Client: The target is a DUF2384 domain-containing protein from unclassified Betaproteobacteria, possibly just one domain of it. The binder is a 92-residue minibinder.

Target sequence: MNFDSMPAVLTHPIHADIGGSKVSLARLAELLALPRVPKAERDLPEIVARRVAPEAIYRLIDAGIAARYLEFIIPPRTLSHRKHRGERLTLDESDRAVRAARLLALADTIFGDHTKALVWLSAPASQFAGKSAFELMVSEAGARLVEEALLRVDEGYFA

Starting binder: SELTEEEQLAKLFDEIKAALEEILAQAKISVKEYEEQVANAVENADADFSEWQMNQGHDLWRYEEYIAAAGFSEEDADELLAIIKAATEVID

Co-folded model of the target and the binder:
């Protein structure tokens, strides 16, 4: 996957303090089609409980995640039915959508370049036993490994 | 020295038995391999179709967004949305 660099504007999390998340809340709102930008990552459980709009899946595809990696969130026919019936994703589907969006938003912040983030998330890696980060995010345990790897990249970025 | 008729027959039995056992063993391996190839082909086709369905839904959603933003009359917008609905029914 070859992406042009994003605009020169660096996206840092609005909520960036000691122990704070490097996940841009504005980016999460954009990726998940949220009606407003969350105030903090601690708001995500409530967002999941209220359930995410089905358009979030299409926004994740727009953002460069291949559709095959998003099928663990919701099957295509079910997604089509939810959209056309004006229904929201279920709680479990919303949780999985937030997981995907959060990892992409974190990578966007850490690399400061959306194209570099997508390249990194798409690349098979030995630290992931030959899988890509997108392949690992289908499970909570895999997503945790990806987040840990991104945070290590961030530490080396400042060193 | 030449083998007796009994020894010749026993040798032939052994040779035939070994050949037949090899055919049996190879047939088991080959059938399993072909069964796996068929199962993999079906699985791959199902995965490709599923991904195609999701990509079509994405394309149709983008057209819905364009239609909403374009300023078409209600009649013209409804006509285009009806085509999207028909396409969705075929794809699903």
């Amino acid at each position: 996957m070859n992406f042009d660099s994003m605009p020169a504007v660096l996206t840092h999390p609005i909520h960036a303090d000691i122990g704070g998340s490097k996940v841009s809340l504005a980016r999460l709102a954009e990726l998940l089609a949220l009606p407003r930008v969350p105030k903090a990552e601690r708001d995500l459980p409530e967002i999941v409980a209220r359930r995410v709009a089905p358009e979030a899946i299409y926004r994740l595809i727009d953002a460069g995640i291949a559709a095959r990696y998003l099928e663990f969130i919701i099957p295509p026919r079910t997604l089509s039915h939810r959209k056309h019936r004006g229904e929201r994703l279920t709680l479990d589907e919303s949780d999985r959508a937030v997981r995907a969006a959060r990892l992409l938003a974190l990578a966007d912040t850490i690399f400061g370049d959306h194209t570099k983030a997508l390249v990194w998330l798409s690349a098979p890696a030995s630290q992931f036993a030959g899988k890509s980060a997108f392949e690992l995010m289908v499970s909570e345990a895999g997503a945790r490994l990806v987040e840990e790897a991104l945070l290590r990249v961030d530490e080396g970025y400042f060193a | 020295s030449e083998l007796t008729e009994e020894e010749q027959l026993a040798k032939l039995f052994d040779e035939i038995k070994a050949a037949l056992e090899e055919i049996l063993a190879q047939a088991k391996i080959s059938v399993k391999e072909y069964e796996e190839q068929v199962a993999n082909a079906v699985e791959n086709a199902d995965a490709d179709f599923s991904e195609w369905q999701m990509n079509q839904g994405h394309d149709l959603w983008r057209y819905e967004e364009y239609i909403a933003a374009a300023g078409f009359s209600e009649e013209d917008a409804d006509e285009l949305l009806a085509i999207i609905k028909a396409a969705t029914e075929v794809i699903d």

What is the site like?

Consultant: It is mostly helical. The target's Tyr58, Ile61, Ala67 and Pro76 offer nonpolar surface, with Asp62, Arg68, Glu71 and Lys83 supplying charges. The binder meets it mainly through its second helix. All structures and binding effects here are computed predictions, not experimental findings.

Client: Take lysine in place of the binder's Asp59, a second-helix residue with no lasting target contact. Does it strengthen or weaken the complex?

Consultant: It is predicted to do neither. Lysine makes no lasting contact either, which probably explains why the charge reversal is tolerated. The starting design remains the current lead.

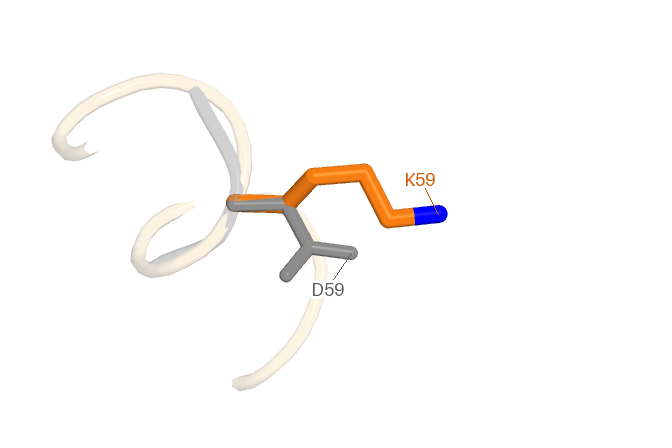
Lysine in place of Asp59, with the old side chain gray and the new one orange; target residues, blue in close-ups, are too distant to appear. Only one of the repeated predictions is pictured each time, with dashes for its possible hydrogen bonds; the description keeps to bonds found in a majority of the models.

Client: The binder's Gln53, on the same helix, rests against the target's Pro76. Does methionine in its place hurt binding?

Consultant: Yes, it hurts predicted binding, and the mutant has no reliable pose. Methionine might seem a good partner for proline, but this spot may prefer a polar amide.

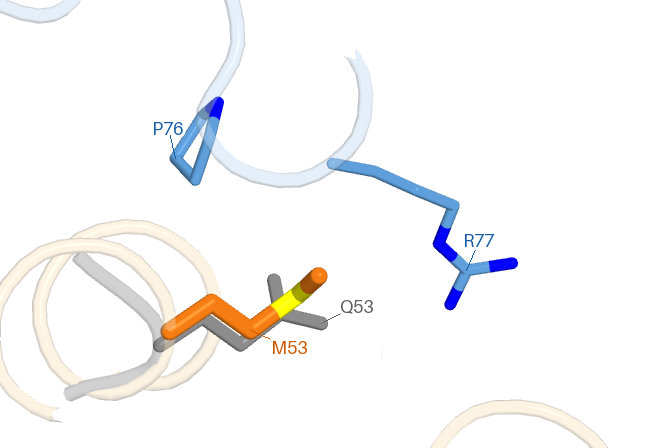
Methionine in place of Gln53, with the target's Pro76 and Arg77.

Client: Next door, the binder's Met54 nestles among the target's Ile61, Ala67, Glu71 and Pro76. Is binding impaired by tryptophan in its place?

Consultant: Yes, predicted binding is severely impaired. The new contacts are uncertain, but a rigid double ring probably cannot fit where a slim, flexible chain does.

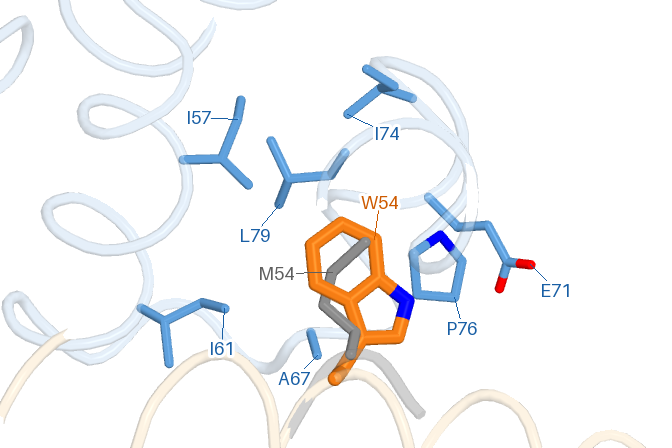
Tryptophan in place of Met54, with target residues including Ile61, Ala67, Glu71 and Pro76.

Client: Glu64, on the binder's second helix, forms a salt bridge with the target's Lys83. Does lysine in place of Glu64 disrupt association?

Consultant: Yes, modelled association is badly disrupted, and no dependable arrangement emerges. The substitution likely turns an attraction into repulsion between two lysines.

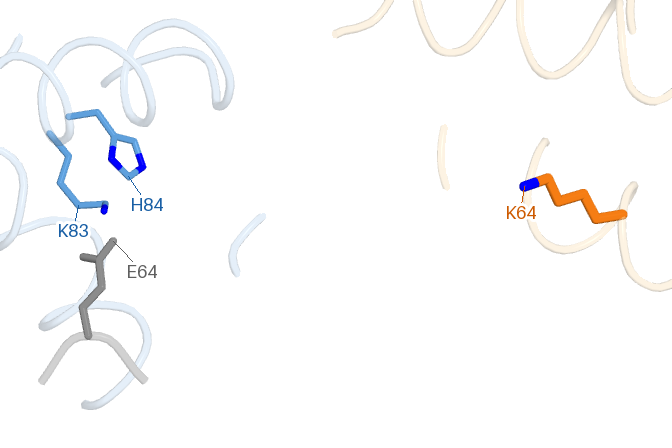
Lysine in place of Glu64, overlaid on the earlier pose, with the target's Lys83 and His84.

Client: The binder's Arg62 makes another salt bridge from that helix, to the target's Asp62. Does proline in place of Arg62 strengthen or weaken the complex?

Consultant: It greatly weakens the predicted complex, leaving the pose unclear. Proline removes the charge and tends to break helices, so either effect could be responsible.

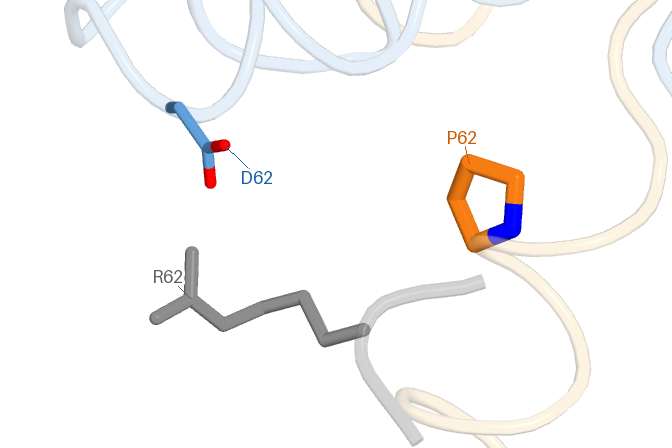
Proline in place of Arg62, overlaid on the earlier pose, with the target's Asp62.

Client: Asp92, in the loop ending the binder, touches the target's Arg77 and hydrogen-bonds to its Ser80. Does asparagine in place of Asp92 hurt binding?

Consultant: No, predicted binding is essentially unchanged. Asparagine keeps both contacts and adds a backbone hydrogen bond to Arg77, so the negative charge seems dispensable. The starting design is still the current lead.

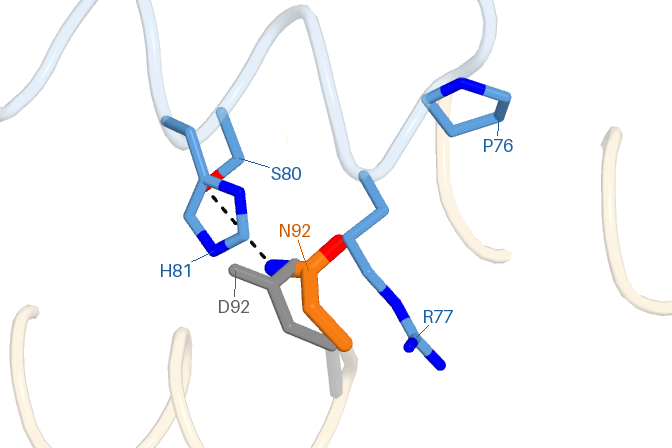
Asparagine in place of Asp92, with the target's Pro76, Arg77, Ser80 and His81.

Client: Glu15, on the binder's first helix, has no consistent contact with the target. Is binding impaired by methionine in its place?

Consultant: Not at all; predicted binding is greatly enhanced. Methionine has no consistent target contact either, so the contacts don't explain the gain. An effect on the binder's own fold is one possibility. This mutant becomes the current lead, and Met15 is carried forward.

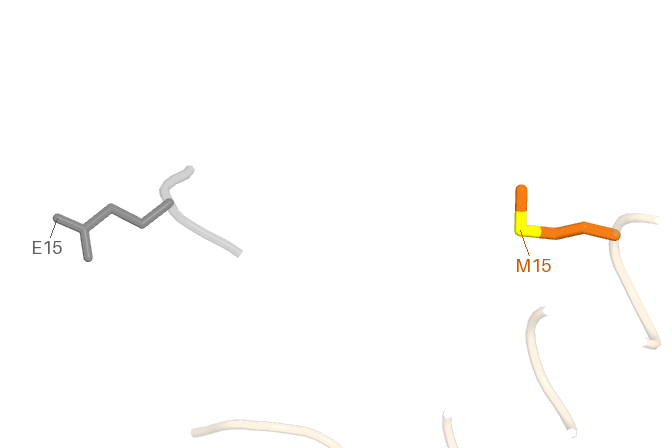
Methionine in place of Glu15, with the old binder overlaid on the new pose and no target residue nearby.

Client: Back on the second helix, the binder's Asn55 only grazes the target's Ala67. Does arginine in place of Asn55 disrupt association?

Consultant: Yes, computed association is severely disrupted relative to the current lead. The mutant cannot be placed reliably, but a long, positive side chain may crowd the edge of the interface.

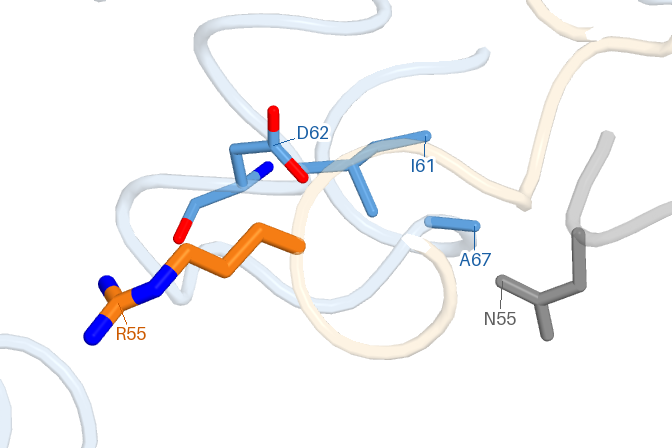
Arginine in place of Asn55, overlaid on the earlier pose, with the target's Ile61, Asp62 and Ala67.

Client: A turn along, the binder's His58 lies against the target's Tyr58, Ile61 and Asp62, hydrogen-bonding to that aspartate. Does leucine in place of His58 strengthen or weaken the complex?

Consultant: It weakens the modelled complex sharply, with no trustworthy pose. Leucine offers nonpolar bulk but neither a flat ring nor a side-chain hydrogen bond, and the site probably depends on one or both.

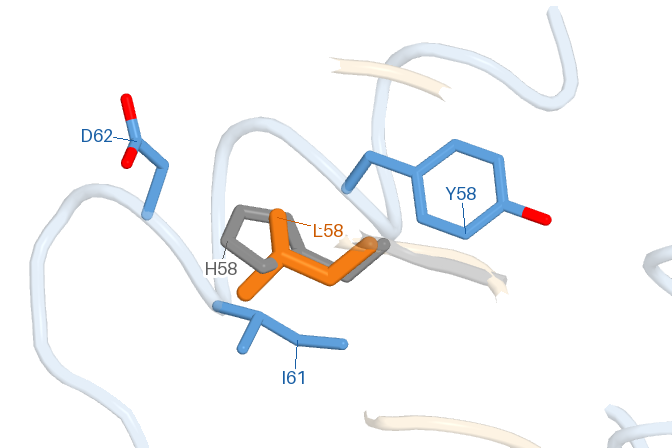
Leucine in place of His58, with the target's Tyr58, Ile61 and Asp62.

Client: Consider arginine in place of the binder's Met54, which sits among the target's Ile61, Ala67, Glu71 and Pro76. Does that hurt binding?

Consultant: Yes, it is expected to hurt a great deal, and the geometry is unresolved. Burying a charge in this largely nonpolar patch is probably costly, even near Glu71. Together with the tryptophan result, this suggests that both shape and nonpolar character matter.

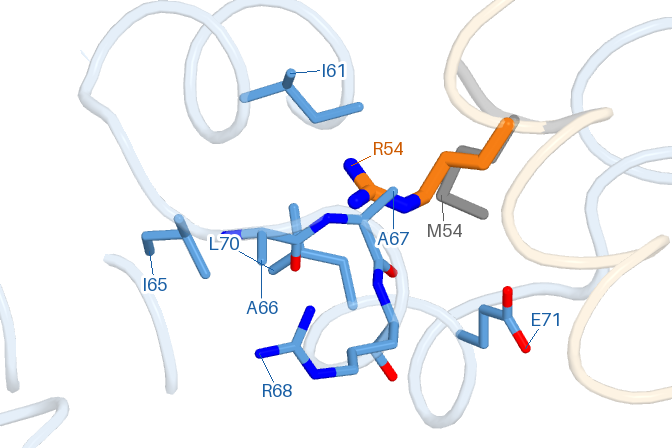
Arginine in place of Met54, overlaid on the earlier pose, with target residues including Ile61, Ala67 and Glu71.

Client: Glu51, on the binder's second helix, leans on the target's Arg68, forms a salt bridge with it and hydrogen-bonds to its backbone. Glu51's own backbone bonds to the target's Glu71. Is binding impaired by arginine in place of Glu51?

Consultant: Yes, heavily, according to the prediction. No clear pose results, but the likely cause is that a well-anchored acid gives way to a side chain that repels Arg68.

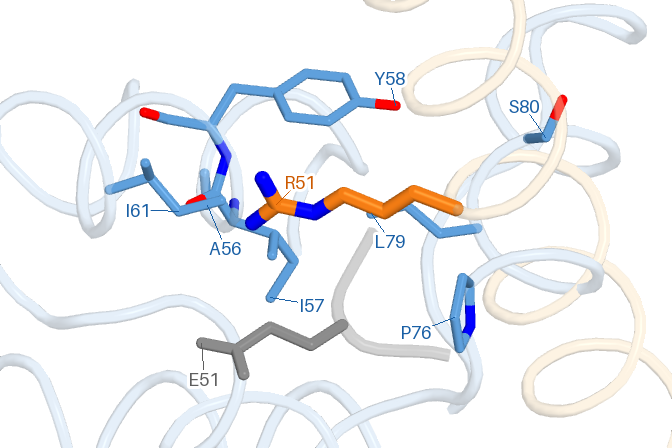
Arginine in place of Glu51, overlaid on the earlier pose, with target residues including Tyr58, Ile61 and Pro76.

Client: The binder's Gly57, on that same helix, just brushes the target's Tyr58. Does lysine in its place disrupt association?

Consultant: Yes, predicted association is strongly disrupted. Where the lysine would sit is uncertain. Glycine may let the helix approach closely, leaving little room for a long, charged side chain.

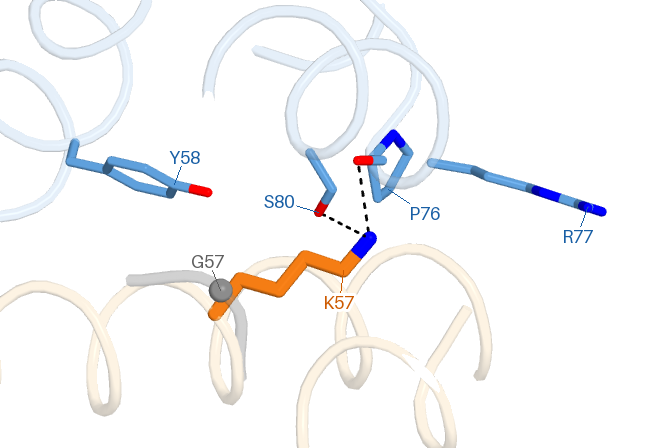
Lysine in place of Gly57, with the target's Tyr58, Pro76, Arg77 and Ser80.

Client: And methionine in place of that same Gly57, beside the target's Tyr58? Does it strengthen or weaken the complex?

Consultant: It weakens the computed complex, though less than lysine does. Methionine reaches the target's Tyr58, Pro76, Leu79 and Ser80. Meanwhile, the binder's Met54 trades contact with the target's Glu71 for Leu79, and the binder's His58 loses its hydrogen bond to the target's Asp62. The extra bulk seems to shift the helix, costing more than the new packing returns.

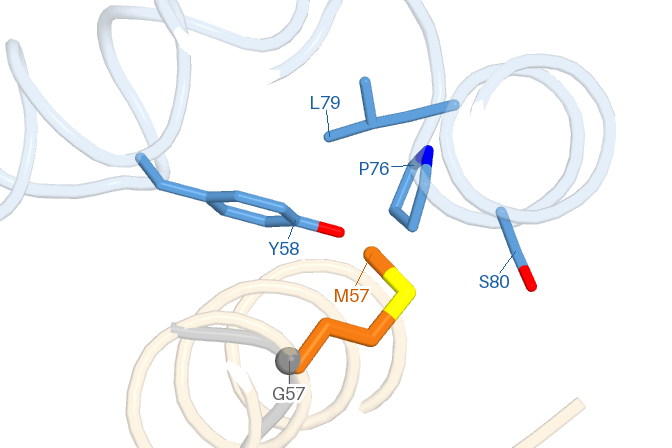
Methionine in place of Gly57, with the old binder overlaid on the new pose, beside the target's Tyr58, Pro76, Leu79 and Ser80.

Client: Ala41 sits in a binder loop and makes no persistent target contact. Does glycine in its place hurt binding?

Consultant: No, it is predicted to help. Glycine makes no persistent contact either, so the interface offers no explanation; perhaps the loop benefits from its backbone freedom. This mutant, carrying Met15 and Gly41, becomes the current lead.

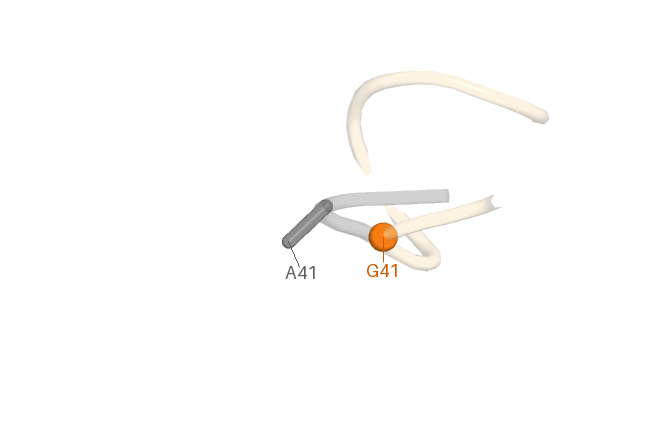
Glycine in place of Ala41, with no target residue close enough to show.

Client: In that lead, the binder's Glu51 touches the target's Ala67 and keeps its links to Arg68 and Glu71. Is binding impaired by lysine in place of Glu51?

Consultant: Yes, modelled binding is greatly impaired. The backbone hydrogen bond to Glu71 survives, and the binder's Met54 gains contact with the target's Leu79. But the salt bridge and hydrogen bond to Arg68 vanish, and two positive charges now sit close together. That supports the repulsion inferred for arginine here.

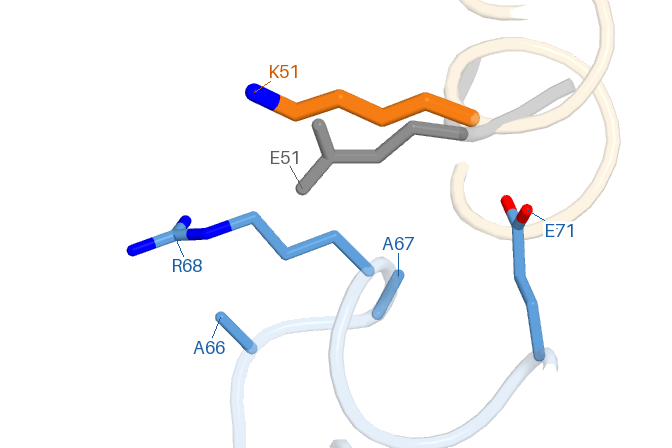
Lysine in place of Glu51, with the target's Ala66, Ala67, Arg68 and Glu71.

Client: Which design comes out best overall?

Consultant: The one with methionine in place of Glu15 and glycine in place of Ala41. It is predicted to bind far better than the start, through a confidently modelled interface that is nearly unchanged.

Final binder: SELTEEEQLAKLFDMIKAALEEILAQAKISVKEYEEQVANGVENADADFSEWQMNQGHDLWRYEEYIAAAGFSEEDADELLAIIKAATEVID

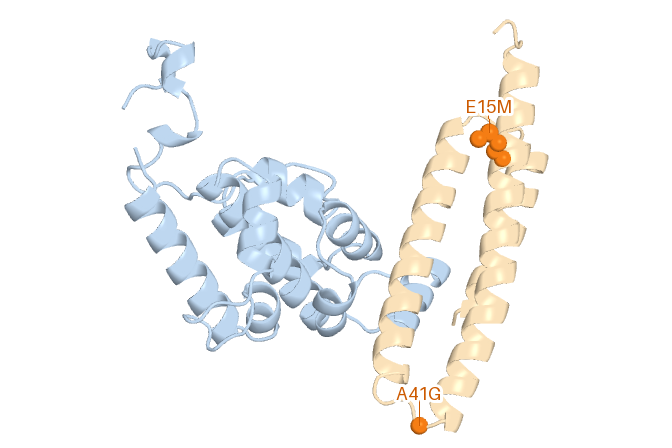
The final complex, with the target pale blue, the binder pale orange and the side chains that differ from the start as orange spheres.

Client: So what does this target want from a binder?

Consultant: The predictions favor a helix with a snug centre and complementary charges around it. At the centre, they favor flexible, nonpolar Met54 against the target's Ile61, Ala67 and Pro76, and His58 hydrogen-bonded to the target's Asp62. Around these, the binder's acidic Glu51 and Glu64 pair with the target's Arg68 and Lys83. The binder's Arg62 pairs with Asp62, though the proline mutant doesn't isolate the value of that charge. Its Ser50 and Trp61 also make contacts, but no mutant tests them.

The predictions also favor keeping the binder's Gln53, Asn55 and tiny Gly57, while position 92 accepts an acid or an amide. They argue against positive side chains at binder positions 51, 54, 55, 57 and 64, extra bulk at 54 or 57, and proline in the binding helix. Both predicted gains, Met15 and Gly41, lie outside the contact surface, so the favored approach is to preserve that surface and refine the scaffold behind it.